# Nanobody replacements at the interface with a bifunctional aldolase

The target is bifunctional 4-hydroxy-2-oxoglutarate aldolase/2-dehydro-3-deoxy-phosphogluconate aldolase from a Chloroflexota bacterium.

Target sequence: MTEEIAAERLVAIVRTRDPELAVPLAEAIVNGGISSIEVALTTPKALETIAELVSRFAHRVLVGAGTVRNASDAGSAIAAGARFLVSPDFDESVLDSARSAQIPYVPGALTPSEVGRILAAGIVLIKIFPAVRLGPGYLHDLLGPFPQLRPIPTGGIDFLNAADFLKAGAVALGVGSALTNGTGRSGLAGVTARTKRLKRLLAKVDGR

Starting nanobody (VHH), numbered sequentially along the chain: EVQLVESGGGLVQAGGSLRLSCVASGITVERSTLAWYRQPPGNERDWVATIKGPYIAYADSVKGRFTVSRDNAKNTLYLQMNSLEPEDTATYYCWDLDSGIWGQGTLVTVSS

Predicted complex (target, then binder):
Amino acid sequence: MTEEIAAERLVAIVRTRDPELAVPLAEAIVNGGISSIEVALTTPKALETIAELVSRFAHRVLVGAGTVRNASDAGSAIAAGARFLVSPDFDESVLDSARSAQIPYVPGALTPSEVGRILAAGIVLIKIFPAVRLGPGYLHDLLGPFPQLRPIPTGGIDFLNAADFLKAGAVALGVGSALTNGTGRSGLAGVTARTKRLKRLLAKVDGR
Amino acid sequence: EVQLVESGGGLVQAGGSLRLSCVASGITVERSTLAWYRQPPGNERDWVATIKGPYIAYADSVKGRFTVSRDNAKNTLYLQMNSLEPEDTATYYCWDLDSGIWGQGTLVTVSS
């Protein structure tokens, strides 16, 4: 389990259909001040993107893989240099691969039974996905019976709701489309600006 | 200190084969995460393949043509390149993930 994700409170998710944009998008986000990047394996050339980011940023940026749903995906991501694995669901073979490689695994859940199963496997840092569908009140209520849960709400997180999810007990936020949606190469400065804006928003919550 | 020394580059005709070597010191290839990258003339450095323990991954452009292997007794990483194409022309680099150290590179030129 890495405390780096919790300390920064943000994981930026890079998912794009354009294989030429993944590295530029990630660089724009890093320039905006986020240093935890999750590359969705549904992105074309995702493994190449992970390997390029790892070589460019070395240990300055925590580069991981998202949408890791089976052992084959986990093995490929680990080989490409991923330092953490994230999924929308929980898979024991992905957990076994992550433990063998000595890197964190952040599985996804939505319901109490799913959360309980992941906690029983010894994992407390859990993606709550898709978070916006149930809202920050749901996240708050989930922490009642599961006080050891360290949730990362993901899916629909934006500038309007990010602070509410943190106040509800999120340890970090998974943010994708709010930073990158609709962006081509000419819009990368906008990605950096939105990233800086989000960081400033969260600093006000932390500073209290 | 960590050093990586590549060799085996040269001129080869399209369709040919070549094997690159990367001799390591200061680390053991068995326990390290090691990768091959290449830089085509006038272009950015591209990932080729990585090996970490039992895990091996390849870039899509080289799958089925290139094979990574290790010789632990010689502390050496290999890249076997088959069915070479002119687009494979590049300087090939060995890289150690943990130290961030690059080798000096070895030039591969594939003529049509």

Every structure and binding outcome described here comes from computational prediction, and none has been measured.

## 1. L97I

With L97I in the nanobody's CDR3, predicted affinity falls sharply against the starting design, our first incumbent. The leucine rests against V54 on a target helix, whereas the mutant has no reliable modelled pose. Isoleucine is just as hydrophobic but branches closer to the backbone, so the problem may be shape. L97 stays.

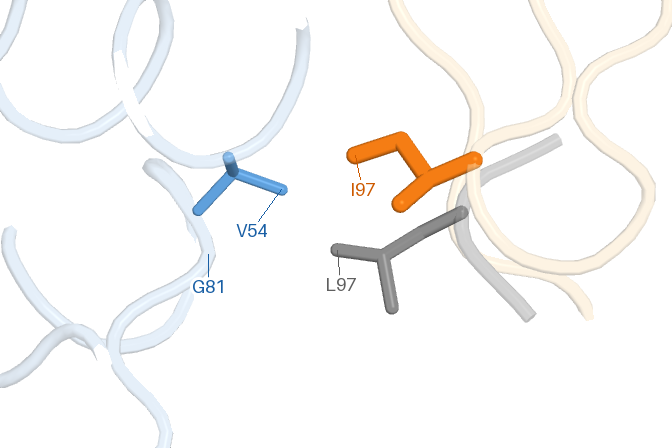
L97I near target V54 and G81, with the old side chain in gray, the new one in orange and the target's residues in blue. Each close-up shows one of several predicted models, with close polar atoms joined by dashes; the text follows the consensus of the predictions, so the two can differ.

## 2. K52W

The CDR2 replacement K52W comes out far behind in the prediction. The lysine only grazes target I78 and A101, and with tryptophan the complex cannot be placed with confidence. A rigid double ring may not fit where a slender, flexible chain does. Light contact is no guarantee of spare room.

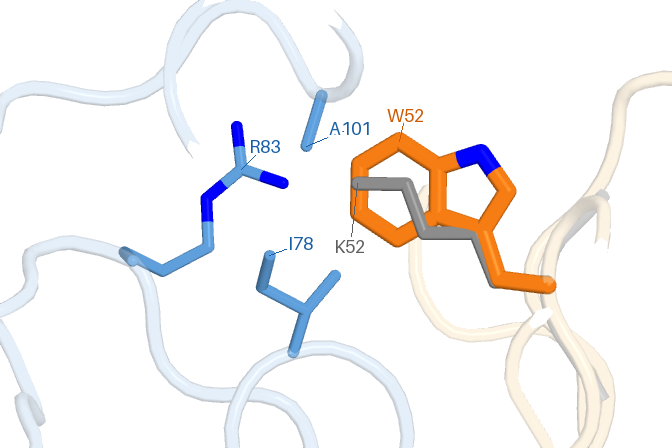
K52W beside target I78, R83 and A101.

## 3. A59D

Computed binding goes down steeply with A59D, also in CDR2. The alanine lies against target E48, and the neighboring nanobody residue D60 already holds a negative charge close to that glutamate. The mutant gives no dependable pose, but repulsion from yet another carboxylate is a reasonable inference. The alanine is kept.

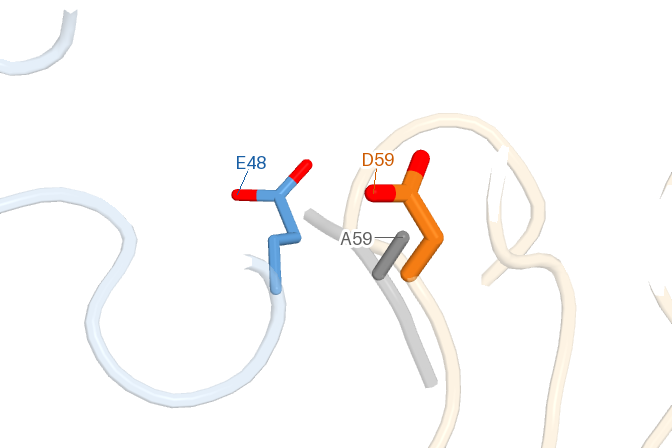
A59D next to target E48.

## 4. L97H

L97H leaves the mutant well behind the incumbent in the prediction. Leucine's nonpolar contact with target V54 gives way to an uncertain binding arrangement. Histidine is flat and more polar, and its ring may be a poor geometric substitute for leucine's branched tip.

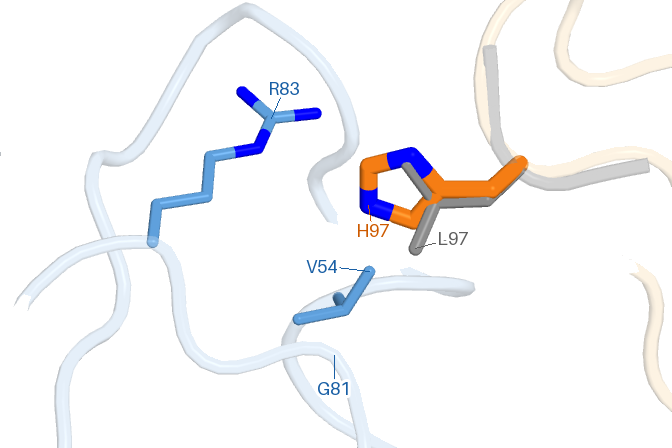
L97H with target V54, G81 and R83.

## 5. A57T

Replacing the CDR2 alanine with threonine, A57T, makes predicted affinity fall a long way. The original methyl group sits against A79 on a target helix, and no trustworthy pose emerges for the mutant. Contact between two alanines implies a close approach of the backbones, which could leave little space for threonine's branch.

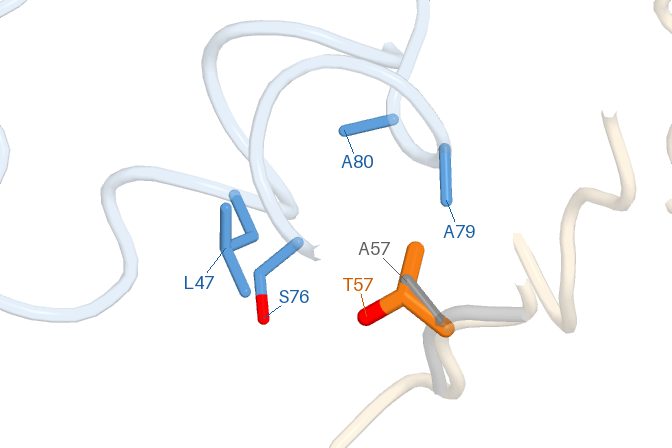
A57T among target L47, S76, A79 and A80.

## 6. Y55K

For Y55K in CDR2, computed binding goes down heavily. The tyrosine covers target G75, I78 and A79, a largely nonpolar helical patch where the glycine leaves room for a ring to lie close. The lysine mutant has no well-defined pose. Trading a broad aromatic face for a thin, charged chain probably sacrifices that fit.

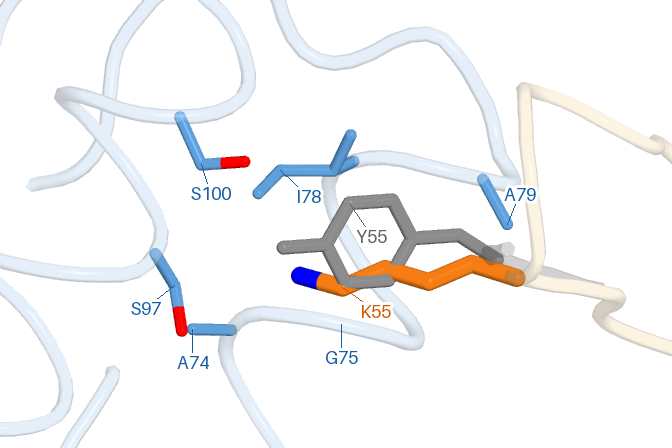
Y55K, laid onto the earlier design's pose, with target A74, G75, I78, A79, S97 and S100.

## 7. L97K

L97K also comes out far behind in the prediction. The leucine's contact with target V54 has no clear counterpart, since the model cannot settle on a complex. Lysine would bring a positive charge to a nonpolar contact, which may be costly, although charge cannot explain why isoleucine also does poorly here. The starting design remains the incumbent.

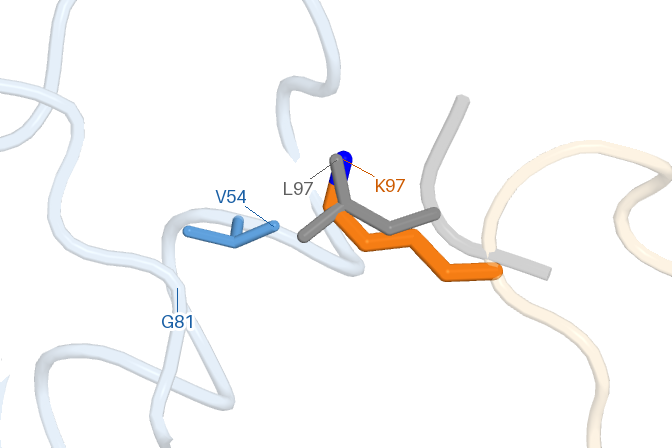
L97K near target V54 and G81.

## 8. A59L

With A59L, predicted affinity is essentially unchanged. Leucine leans on target E48 just as alanine does. Elsewhere, nanobody W47 loses its contact with target A80, and the backbone hydrogen bond between nanobody D60 and target E48 disappears.

Position 59 can therefore take a larger, uncharged side chain, which supports charge as the likelier trouble with aspartate. Whatever the extra bulk contributes may be offset by those nearby losses. The replacement is not carried forward.

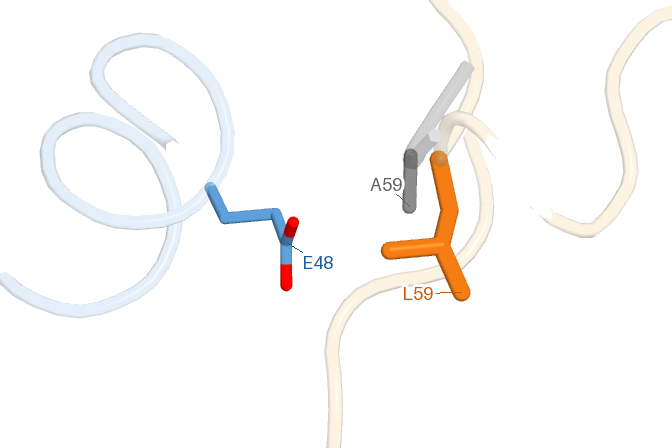
A59L next to target E48.

## 9. K52L

Predicted affinity falls markedly with K52L. Lysine's faint contacts with target I78 and A101 might suggest that a hydrophobic residue would suit the spot, yet the leucine mutant yields no convincing pose. As with tryptophan, the contacts do not explain a loss this large. Both replacements remove a flexible chain ending in an amine, so either feature could matter.

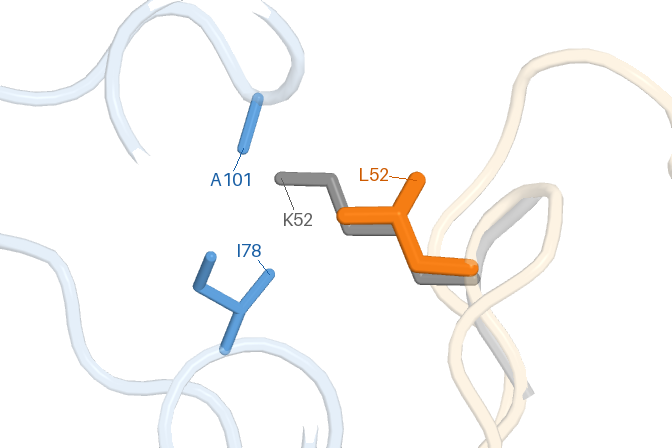
K52L beside target I78 and A101.

## 10. Y55F

Y55F comes out ahead in the prediction. Phenylalanine keeps the tyrosine's contacts with target G75, I78 and A79, and also reaches target S97 and A101 on an adjacent helix.

The only chemical difference is the missing hydroxyl. Without a polar tip to accommodate, the ring can plausibly settle more closely between the helices. Together with the lysine result, this suggests that the site favors a nonpolar aromatic face. The Y55F mutant becomes the incumbent.

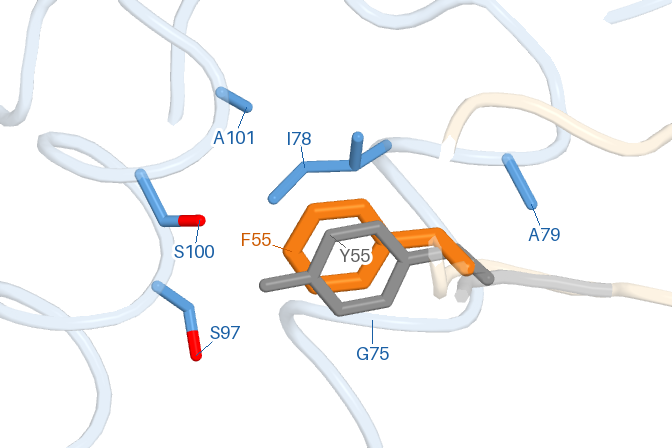
Y55F with target G75, I78, A79, S97, S100 and A101.

## 11. F55Y and A59F

When F55Y is combined with A59F, computed binding goes down by a wide margin. In the incumbent, F55 spans the target patch from G75 to A101 and A59 touches target E48. The double mutant cannot be positioned reliably.

Restoring tyrosine undoes the previous gain, but tyrosine is compatible with a defined pose in the starting design. That casts suspicion on the phenylalanine at 59, which may exceed the space that leucine can use. It is not tested alone, so the blame stays uncertain. Neither replacement is kept.

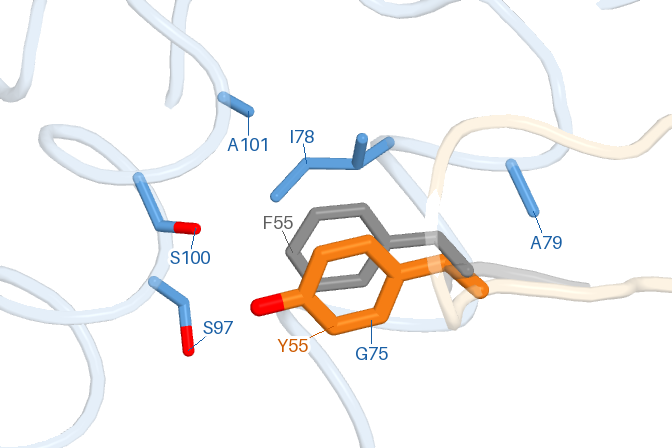
F55Y with target G75, I78, A79, S97, S100 and A101.

## 12. L97Q and G100D

Predicted affinity rises with the CDR3 pair L97Q and G100D. In the incumbent, L97 touches target V54 and G81. Glutamine gives up V54, stays against G81 and forms a hydrogen bond to that loop residue's backbone. At nanobody position 100, glycine has no consistent target contact, while aspartate rests against target A58 in another loop.

A flexible, neutral amide is a good partner for exposed backbone, and may offer a geometry that isoleucine, histidine and lysine do not. However, each replacement adds an interaction and neither is tested separately, so the credit belongs to the pair. Both join F55 in the new incumbent.

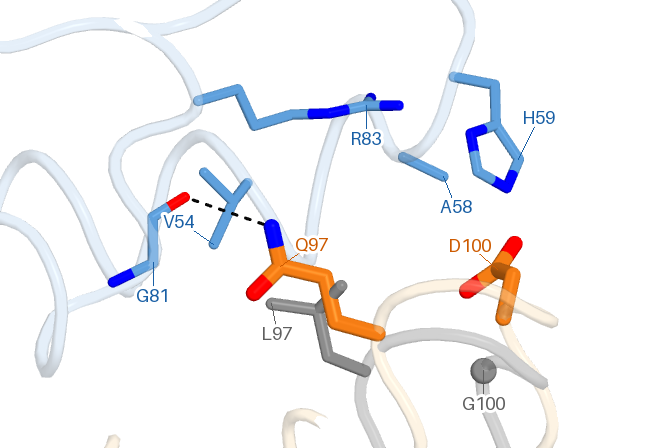
L97Q and G100D with target V54, A58, H59, G81 and R83.

## 13. I56V

The CDR2 replacement I56V leaves computed binding about where it was. Isoleucine and valine each just brush target A79. The carbon that is removed seems to contribute little to the interface, and the incumbent keeps I56.

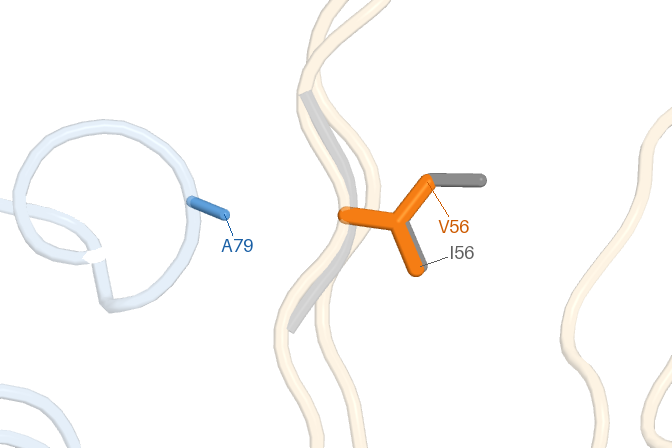
I56V near target A79.

## 14. A57Q

A57Q puts the mutant far behind in the prediction. The alanine's close contact with target A79 is exchanged for a complex with no dependable pose. Threonine and glutamine differ in shape, but both are larger and more polar than alanine. The simplest reading is that this spot against the helix needs a small side chain, so A57 stays.

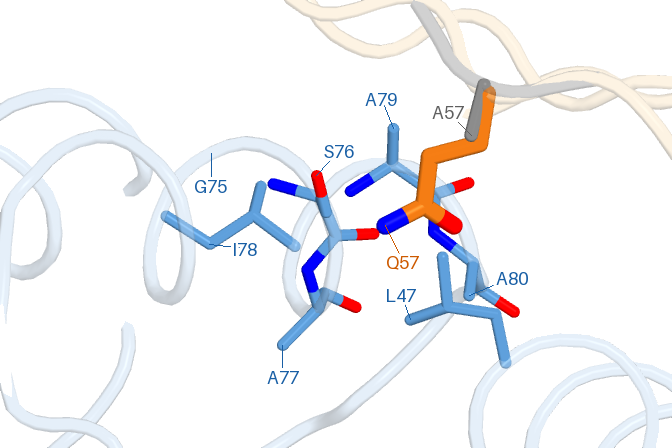
A57Q, laid onto the earlier design's pose, with target L47, G75, S76, A77, I78, A79 and A80.

## 15. T50S

With T50S in CDR2, predicted affinity rises substantially. The incumbent's threonine both presses against target A79 and hydrogen bonds to its backbone. Serine keeps the hydrogen bond and drops the packing contact.

The neighbors shift too. Nanobody K52 now lies firmly against target I78, nanobody A57 moves from target A79 to S76, and nanobody F55 loses its contact with A79. Threonine's methyl group may have been propping CDR2 away from a better fit along the helix. A smaller residue can evidently be preferable even when some contacts vanish. This mutant takes over as the incumbent.

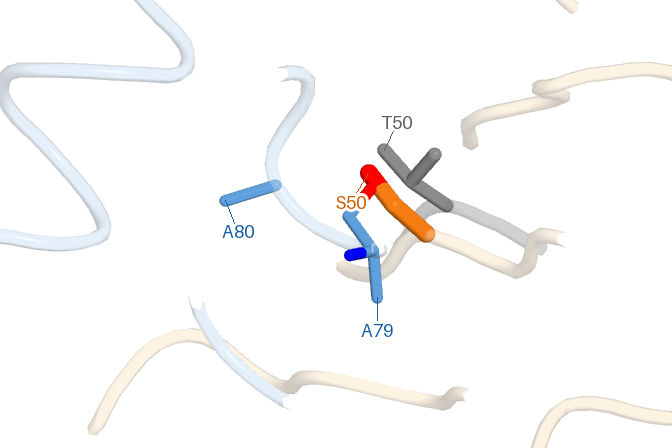
T50S beside target A79 and A80.

## 16. S50R and D98Y

Together, S50R in CDR2 and D98Y in CDR3 send computed binding down sharply. In the incumbent, S50 hydrogen bonds to the backbone of target A79, and D98 makes a backbone hydrogen bond with target H59. The double mutant has no credible pose.

Arginine is a likely source of crowding at a position where serine outperforms threonine. Tyrosine could also disturb the CDR3 loop, and the two effects cannot be separated. Neither replacement is kept.

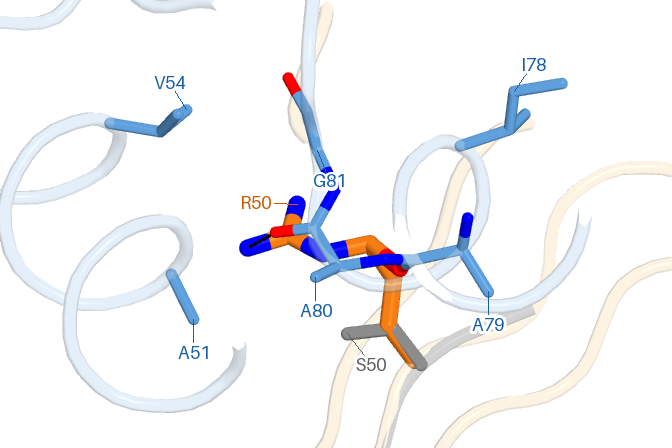
S50R among target A51, V54, I78, A79, A80 and G81.

## What this target wants from a binder

The best design overall is the mutant from trial 15, which carries T50S, Y55F, L97Q and G100D. It comes out far ahead of the starting nanobody in the prediction, with a confidently modelled interface.

Final sequence: EVQLVESGGGLVQAGGSLRLSCVASGITVERSTLAWYRQPPGNERDWVASIKGPFIAYADSVKGRFTVSRDNAKNTLYLQMNSLEPEDTATYYCWDQDSDIWGQGTLVTVSS

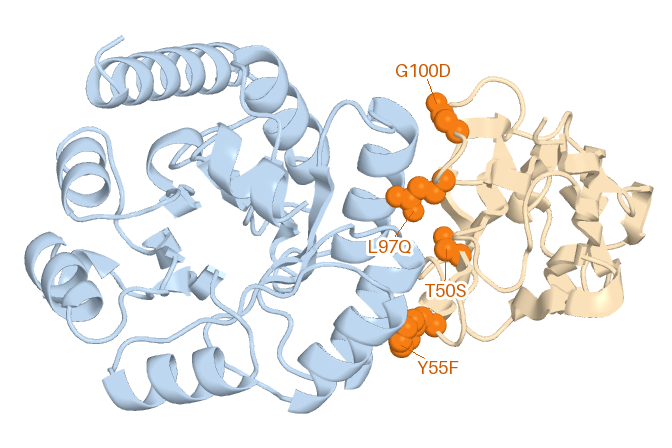
The whole final complex, with the target in pale blue, the nanobody in pale orange and the side chains that differ from the start as orange spheres.

In CDR2, the predictions favor a close fit to the target helix that runs through G75 to A80. That means a small hydroxyl side chain at nanobody position 50 to bond with the backbone of target A79, a nonpolar aromatic ring at 55 over target G75, I78 and S97, and alanine at 57 against target S76. Lysine is favored at 52, where in the final model it touches target I78 and A101 and hydrogen bonds to the A101 backbone. Position 59, facing target E48, accepts alanine or leucine, and 56 accepts isoleucine or valine.

In CDR3, the predictions favor Q97 and D100 as a pair, meeting the target loops at G81 and A58, with D98 retaining its backbone hydrogen bond to target H59.

The rest of the modelled interface is largely aromatic. Nanobody W47 covers target L47, E48, A51 and A80, and nanobody Y37 hydrogen bonds to the backbone of target A51. Nanobody Y37, W95 and W102 gather around target S55, and nanobody D60 makes a backbone hydrogen bond with target E48. These positions are never varied, so their preferences are untested.

The predictions argue against enlarging nanobody position 57, adding negative charge at 59, putting lysine at 55, replacing K52 with leucine or tryptophan, and using isoleucine, histidine or lysine at 97. A59F, S50R and D98Y are suspect too, though each is seen only in a double mutant. Overall, the predictions favor compact side chains against the helix and hydrogen bonds to exposed target backbone over added bulk.